Target, 7-alpha-hydroxysteroid dehydrogenase from Klebsiella pneumoniae (possibly only part of the protein): MNNSAKIALVTGGSRGLGRATVEALAQRGVNVVLTYKTCLAEANEVVTRVEALGARAIALPFSAGRNRHL

Starting binder, a 125-residue nanobody (VHH): QVQLQESGGGLVQAGGSLRLSCAASGGTSSIVAMGWFRQAPGKEREFVAASVSIVDYTYYADSVRGRFTISRDNAKNTVYLEMNSLKPEDTAVYYCAAAGWGTPSINSASDYAFWGQGTQVTVSS

This is the structural model for those sequences.
Amino acid sequence: MNNSAKIALVTGGSRGLGRATVEALAQRGVNVVLTYKTCLAEANEVVTRVEALGARAIALPFSAGRNRHL
Amino acid sequence: QVQLQESGGGLVQAGGSLRLSCAASGGTSSIVAMGWFRQAPGKEREFVAASVSIVDYTYYADSVRGRFTISRDNAKNTVYLEMNSLKPEDTAVYYCAAAGWGTPSINSASDYAFWGQGTQVTVSS
């Protein structure tokens, strides 16, 4: 495969310590897959922030009852 | 530009099964998520299922969980929807959709950048 930027998965990445982790990774050029439980607005803020820092993100909803393999 | 082509739709009796395919071509390295939406007459397009290429993640609407399975073949840039135990209320046009990085919600149609033309699924009682 081609050289690609590193990708990290951060569970609970839309607020608190998870958000801080996502932003630190973005500052280092790491692309981030983050999960959130309920608040899309918070997830969107983090995705926007990562893109502003020059990295890339996607936010995924996560619920134990719906996602058995994440 | 990314192009999506669905296939596999048709007419089936209630309780039956169908397998939909969606092949992506052009610019496919920009795709991070692929999913299925459906639209019944007179209703808004609704989320069915999604798969993400870069992590092992699938997500289903409650109405189809346990009956539908989404899968993908990354070598072919193709996503599949295996639909079992079909009900008349599953009757709809099924659309394949794709999204790149920066997507805030994989279950919202407005956040998907690329769409197929749709394939009709009709479930008779």

The site was a largely hydrophobic face of the target's strands, including Ile7, Val33, Ile58, Leu60 and Pro61, flanked by a helix bearing Leu40 and Asn44 and by the C-terminal loop. The binder's CDR2 covered much of this face and reached the loop, while its CDR3 ran along the strand from target Arg56 to Pro61 and touched the helix. Numbering is sequential along each chain and follows no antibody scheme.

All structures and binding effects described here were computed, and none was measured. Each round made substitutions in the reference, the best binder up to that point, and they were kept only if the variant outranked it.

In round 1, due to p.Val32Leu, p.Tyr59Phe and p.Ile106Ser, the predicted interaction was severely undermined. In the starting binder, Val32 had rested on target Ile58, Tyr59 on target Pro61 and Arg66, and Ile106 on target Leu60 and Pro61. The variant could not be placed reliably. A small, polar serine may have left the hydrophobic strand uncovered, but any of the three changes could have been responsible.

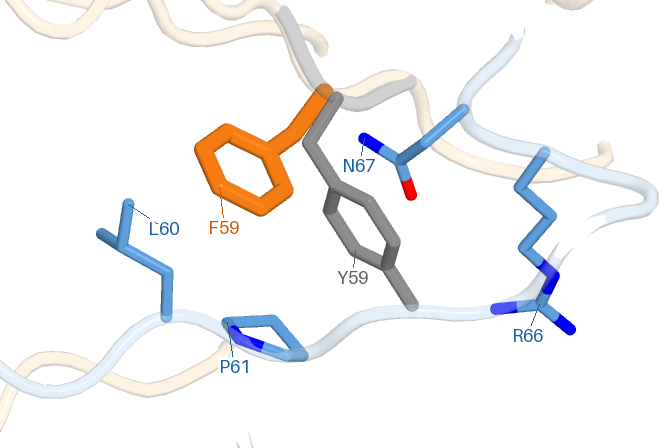
Close-up of p.Tyr59Phe, laid onto the earlier pose, with the old side chain gray, the new one orange, and target Leu60, Pro61, Arg66 and Asn67 blue. Each close-up shows one of several predicted models, with close polar atoms joined by dashes; some don't hold up in repeat predictions, and the text doesn't count them.

Round 2 introduced p.Ile54Val, p.Gly100Phe and p.Ile106Arg, and with these present the binder's hold on the target was predicted to loosen. Binder Ile54 had lain against target Ile7 and Val33, and Gly100 had only grazed target Ile58. No dependable pose emerged. Arginine at 106 would bring a charge to the nonpolar target Leu60 and Pro61, a plausible but unisolated cause.

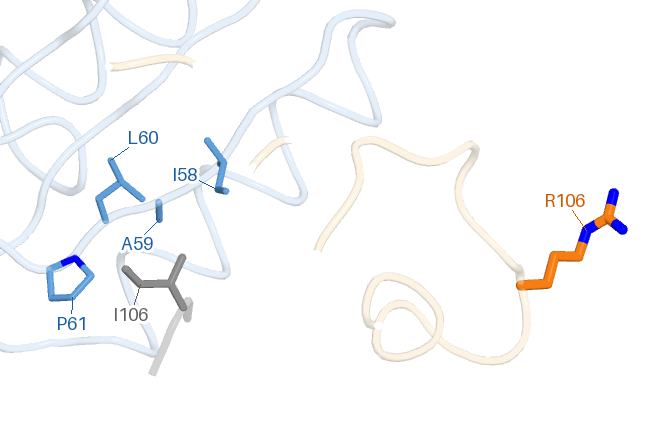
Close-up of p.Ile106Arg, laid onto the earlier pose, with target Ile58, Ala59, Leu60 and Pro61.

In round 3, the predicted outcome of p.Val55Tyr and p.Tyr57Phe was a loss of binding to the target. Binder Val55 had touched target Val33 and Leu70. Binder Tyr57 had met target Leu60, Pro61, Asn67 and Leu70 and hydrogen-bonded to the Pro61 backbone. Phenylalanine lacks a hydroxyl for such a bond, but the variant's position was too uncertain to show what had happened.

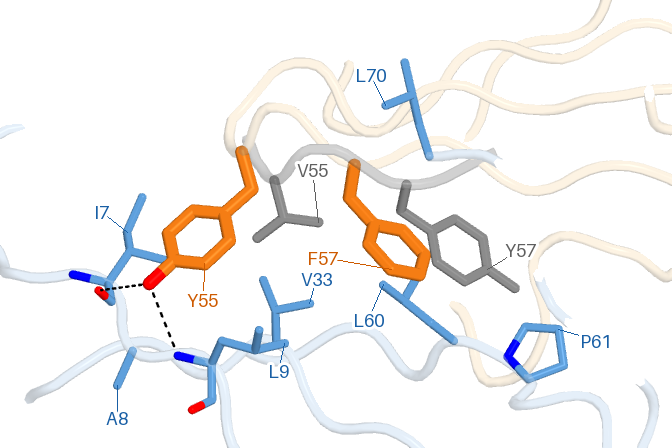
Close-up of p.Tyr57Phe and p.Val55Tyr with target Ile7, Ala8, Leu9, Val33, Leu60, Pro61 and Leu70.

In round 4 simulations of the complex, the variant with p.Ser29Asp and p.Ser105Asn was predicted to bind more favorably than the reference, and replaced it. Binder position 29, in CDR1, had no lasting contact with the target before or after. Binder Asn105 leaned on target Leu40, as the serine had. The contacts did not explain the gain.

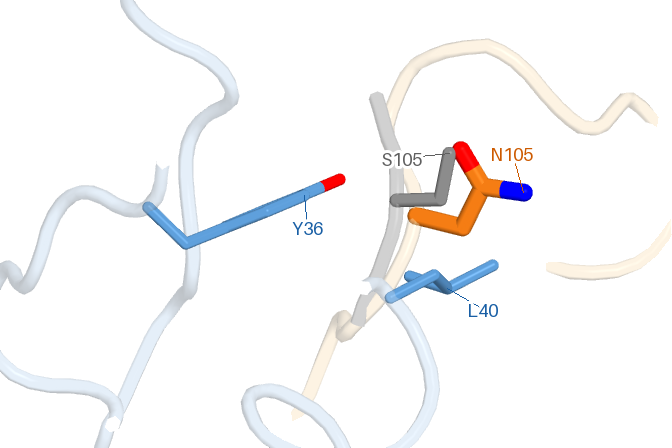
Close-up of p.Ser105Asn with target Tyr36 and Leu40.

After p.Val55Tyr, p.Thr103Pro and p.Pro104Thr in round 5, predicted affinity for the target improved, and this variant became the reference. Binder Tyr55 kept the valine's contact with target Val33 and extended to Leu9. In CDR3 the two residues traded roles. Binder Thr103 had touched target Ile58 and made a backbone hydrogen bond with Ala59, whereas Pro103, which has no amide hydrogen, sat against Asn44 and Val47 of the target helix. Binder Thr104 took over target Ile58 and made a backbone hydrogen bond to Asn44, which Pro104 had merely touched. Broader coverage of strands and helix may have helped, though the credit could not be divided.

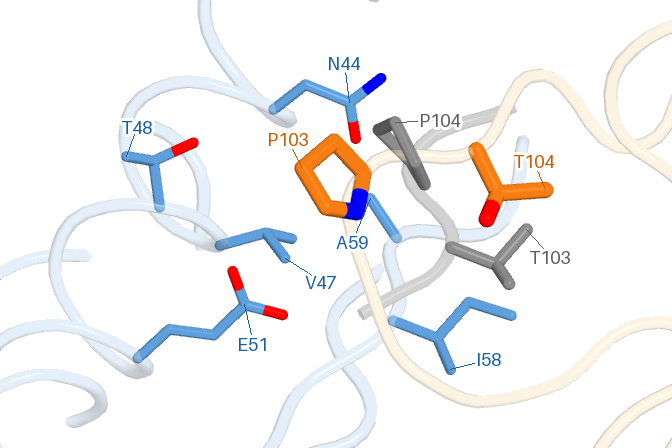
Close-up of p.Pro104Thr and p.Thr103Pro with target Asn44, Val47, Thr48, Glu51, Ile58 and Ala59.

In round 6, due to p.Ile54Arg and p.Trp101Glu, the modelled interaction was badly weakened. Binder Trp101 had spread its rings across target Ile7, Asn31, Val33, Arg56, Ala57 and Ile58, and Ile54 had shared Ile7 and Val33. The variant found no convincing placement. Two charged side chains were probably poor replacements for hydrophobic cover on this patch.

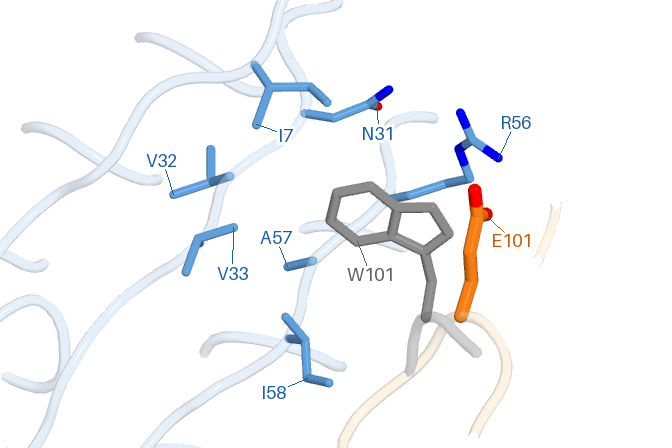
Close-up of p.Trp101Glu, laid onto the earlier pose, with target Ile7, Asn31, Val32, Val33, Arg56, Ala57 and Ile58.

Round 7 brought p.Val52Ile, p.Tyr55Arg and p.Tyr59Glu, and with them the binder's hold was expected to slacken. Binder Ile52 met target Leu60 just as valine had, while Arg55 kept target Val33 but lost Leu9. Binder Glu59 exchanged contacts with target Pro61 and Ser63 for salt bridges to Arg66 and Arg68, and binder Ile106 also left Pro61. The new charge pairs apparently did not make up for the lost packing.

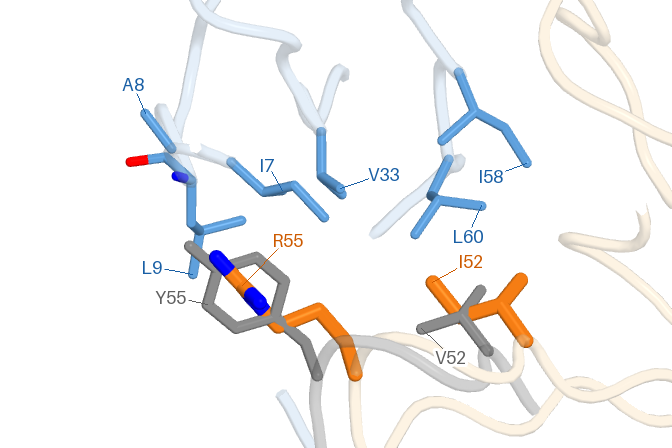
Close-up of p.Tyr55Arg and p.Val52Ile with target Ile7, Ala8, Leu9, Val33, Ile58 and Leu60.

In round 8, the computed outcome of p.Val52Leu, p.Tyr55Lys and p.Tyr57Thr was a large loss of binding. Binder Val52 and Tyr57 had both covered target Leu60, Tyr57 had bonded to the target Pro61 backbone, and Tyr55 had covered target Leu9 and Val33. No pose could be trusted. Removing both rings at once probably stripped too much nonpolar surface from CDR2.

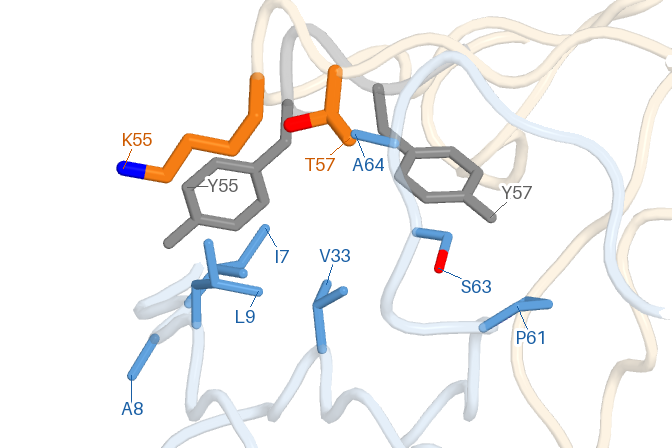
Close-up of p.Tyr55Lys and p.Tyr57Thr with target Ile7, Ala8, Leu9, Val33, Pro61, Ser63 and Ala64.

In round 9 simulations, the p.Tyr57Phe variant was computed to bind more favorably than the reference and took its place. Binder Phe57 gave up the hydrogen bond to the target Pro61 backbone, kept Leu60, and added target Leu9 and Thr35. Binder Tyr59 now bonded to that backbone instead. Losing the hydroxyl seemed to let the ring settle onto the strands while a neighbor supplied the polar contact. Phe57 and Tyr55 together had fared worse in round 3, so their value evidently depended on the surrounding changes at binder positions 29 and 103 to 105.

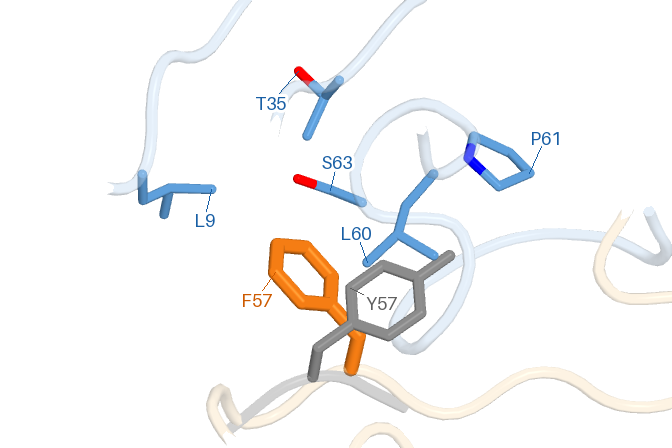
Close-up of p.Tyr57Phe with target Leu9, Thr35, Leu60, Pro61 and Ser63.

After p.Gly102Asp in round 10, predicted affinity fell sharply. Binder Gly102 had paired its backbone with that of target Ala57, and the variant had no well-defined pose. Such a close approach may leave no room for a side chain, and a carboxylate could also have been repelled by nearby target Glu51.

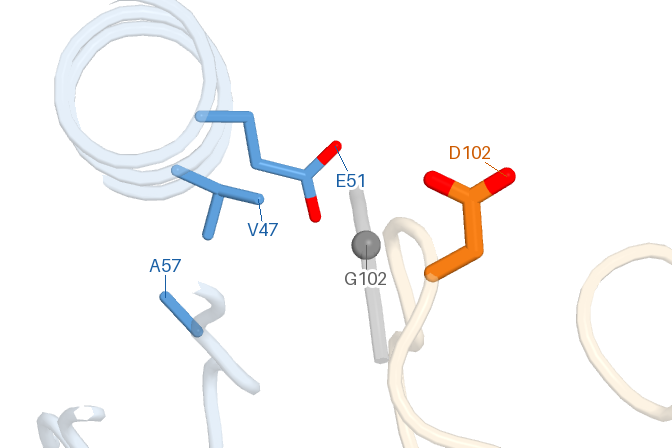
Close-up of p.Gly102Asp with target Val47, Glu51 and Ala57.

In round 11, due to p.Ile54Val and p.Gly100Asp, the predicted interaction was undermined. Binder Val54 still touched target Ile7. Binder Asp100 formed a salt bridge with target Arg56, where glycine had only brushed Ile58, but binder Phe57 lost target Thr35. As in round 7, a new salt bridge brought no net benefit, though the shorter side chain at 54 may have shared the blame.

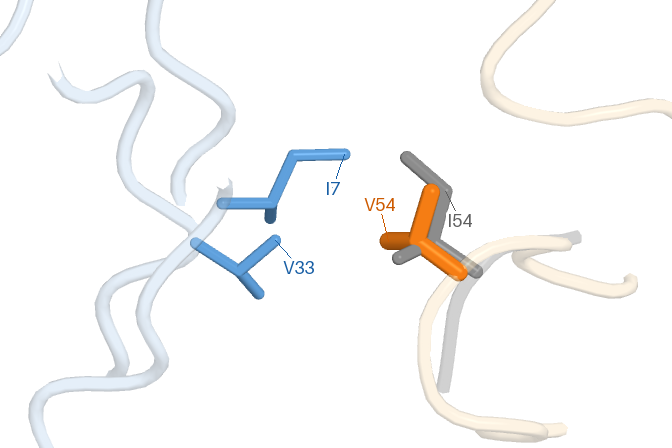
Close-up of p.Ile54Val with target Ile7 and Val33.

With p.Tyr55Leu and p.Thr104Ile present in round 12, the binder's hold was predicted to loosen greatly. In the reference, binder Tyr55 lay over target Ile7, Ala8, Leu9 and Val33 and hydrogen-bonded to the Ile7 and Leu9 backbone, while Thr104 engaged target Asn44 and Ile58. The variant could not be positioned with confidence. Leucine has neither tyrosine's reach nor its hydroxyl, and isoleucine adds bulk beside the helix, so either could have mattered.

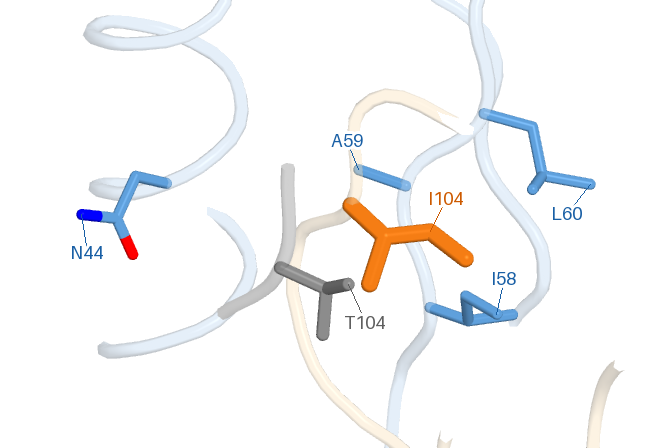
Close-up of p.Thr104Ile with target Asn44, Ile58, Ala59 and Leu60.

In round 13, the predicted outcome of p.Pro103Val was no real change in binding, and the proline stayed. Binder Val103 left target Asn44 and Val47 for Ile58 and restored the backbone hydrogen bond with target Ala59 that Thr103 had once made. Contact with target Val33 passed from binder Trp101 to Ile54. Helix packing and strand pairing appeared to be about equally useful at this position.

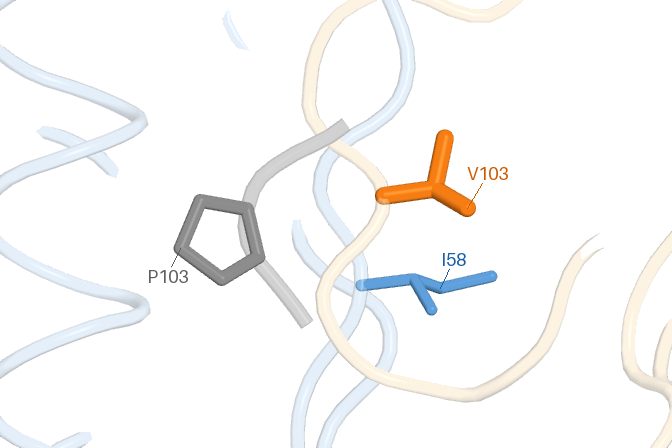
Close-up of p.Pro103Val, with the old binder laid onto the new pose, beside target Ile58.

In round 14 simulations, the variant with p.Thr58Glu and p.Trp101Asp was predicted to bind far less favorably than the reference. Its placement was unresolved. Binder Thr58 had made no persistent contact, so suspicion fell on the loss of Trp101. A short acidic side chain could hardly cover target Ile7, Val33 and Ile58, even with target Arg56 nearby.

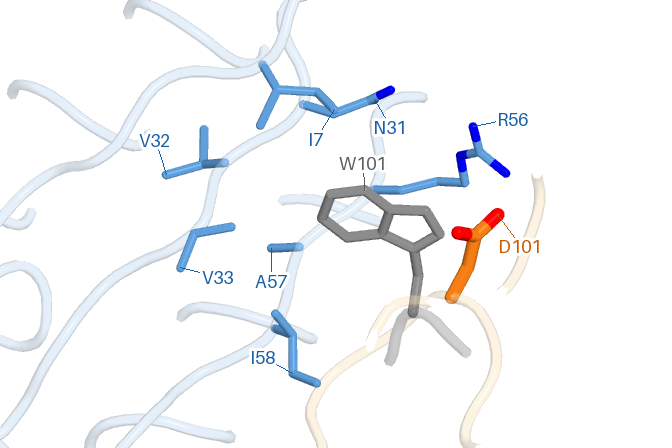
Close-up of p.Trp101Asp, laid onto the earlier pose, with target Ile7, Asn31, Val32, Val33, Arg56, Ala57 and Ile58.

After p.Trp101Met in round 15, computed affinity was greatly reduced. Again no reliable complex emerged, and this time the tryptophan was the only residue changed. Methionine is hydrophobic but slim and flexible, which suggested that the patch around target Val33 and Ile58 needed a broad, rigid ring and not just a nonpolar group.

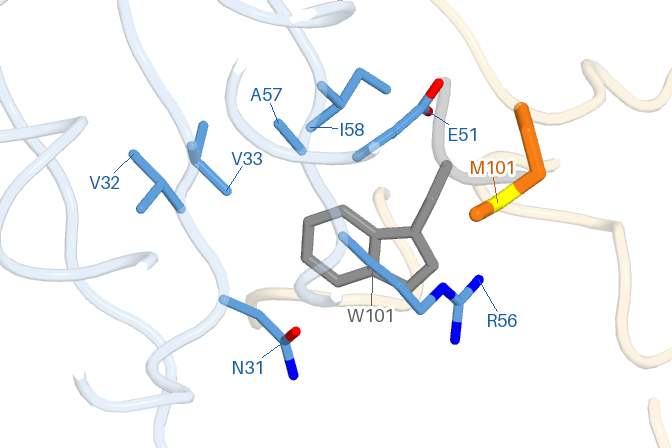
Close-up of p.Trp101Met with target Asn31, Val32, Val33, Glu51, Arg56, Ala57 and Ile58.

In round 16, due to p.Tyr59Glu, the predicted interaction was strongly undermined. Binder Tyr59 had rested on target Pro61 and bonded to its backbone. Glu59 only skimmed target Pro61, Ser63, Gly65 and Arg66, without the salt bridges of round 7. Binder Tyr55 lost its hydrogen bond to target Leu9, Phe57 shifted from Leu9 to Pro61, and binder Val32 left target Ile58. The tyrosine therefore seemed to steady the interface well beyond its own contacts.

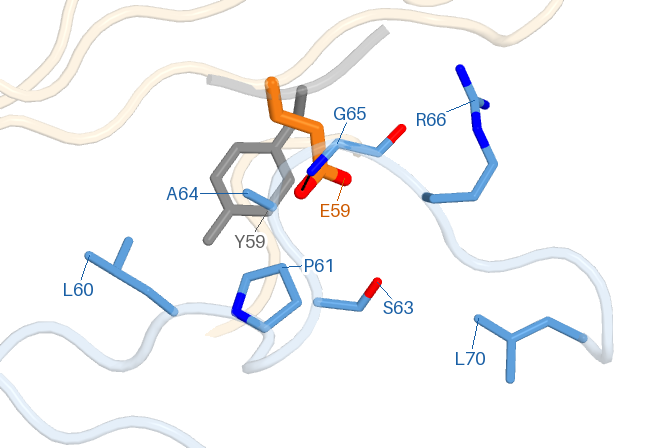
Close-up of p.Tyr59Glu with target Leu60, Pro61, Ser63, Ala64, Gly65, Arg66 and Leu70.

With p.Asn107Pro present in round 17, the binder's hold was predicted to tighten, and the variant became the reference. Binder Pro107 touched target Leu70 as the asparagine had, while binder Ile106 lost target Pro61. The contacts alone did not account for the gain. Proline may have suited the leucine better than an amide did, or stiffened CDR3.

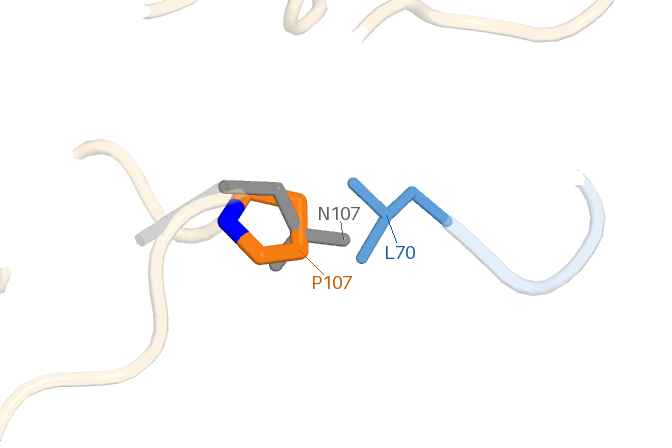
Close-up of p.Asn107Pro with target Leu70.

In round 18, the modelled outcome of p.Tyr59His was a large loss of binding. Binder Tyr59 had bonded to the target Pro61 backbone and lain against Pro61 and Leu70, but His59 kept no stable contact and the pose moved. Binder Tyr55 gained target Leu60 but lost its hydrogen bond to Leu9, and Phe57 left target Leu9 and Thr35. The smaller ring was probably too short to do the tyrosine's work.

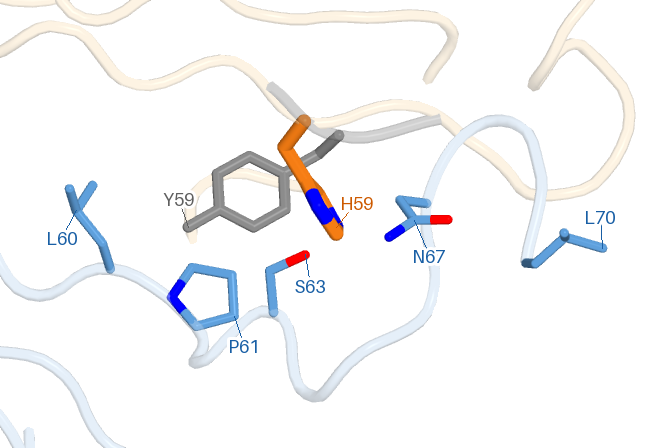
Close-up of p.Tyr59His with target Leu60, Pro61, Ser63, Asn67 and Leu70.

The best design overall came from round 17 and carried p.Ser29Asp, p.Val55Tyr, p.Tyr57Phe, p.Thr103Pro, p.Pro104Thr, p.Ser105Asn and p.Asn107Pro. It was predicted to bind far better than the starting binder, with a confidently modelled interface.

Final binder: QVQLQESGGGLVQAGGSLRLSCAASGGTDSIVAMGWFRQAPGKEREFVAASVSIYDFTYYADSVRGRFTISRDNAKNTVYLEMNSLKPEDTAVYYCAAAGWGPTNIPSASDYAFWGQGTQVTVSS

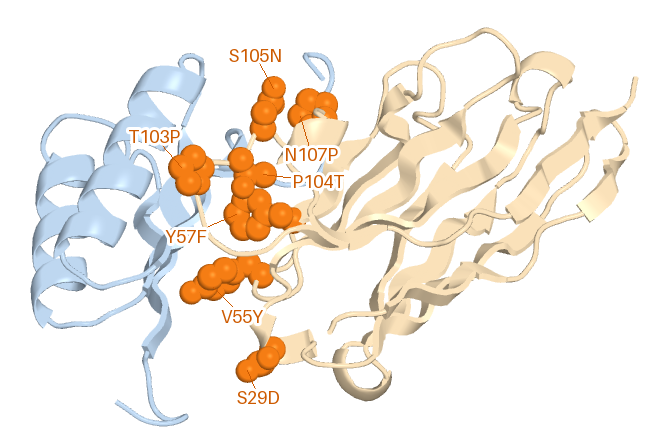
The whole final complex, with the target pale blue, the binder pale orange, and side chains that differ from the start as orange spheres.

Overall, the predictions favored aromatic rings laid across the target's hydrophobic strands and secured by hydrogen bonds to its backbone. The clearest needs in the binder were tryptophan at 101, over target Ile7, Val33 and Ile58, glycine at 102, paired with target Ala57, and tyrosine at 59, bonded to target Pro61. Tyrosine at 55 and phenylalanine at 57 were favored around target Leu9, but only in a background that included the remodelled CDR3.

Around this core, the favored binder kept aliphatic Val32, Val52, Ile54 and Ile106 against target Ile58, Leu60 and Ile7, although none was tested alone. Binder position 103 accepted proline or valine, Thr104 and Asn105 met the target helix, and proline was preferred to asparagine at 107, beside target Leu70. The predictions argued against shrinking the aromatic residues, putting aspartate in place of binder Gly102, and bringing charges onto the hydrophobic face. Even the variants that formed salt bridges to the target's arginines ranked below their references.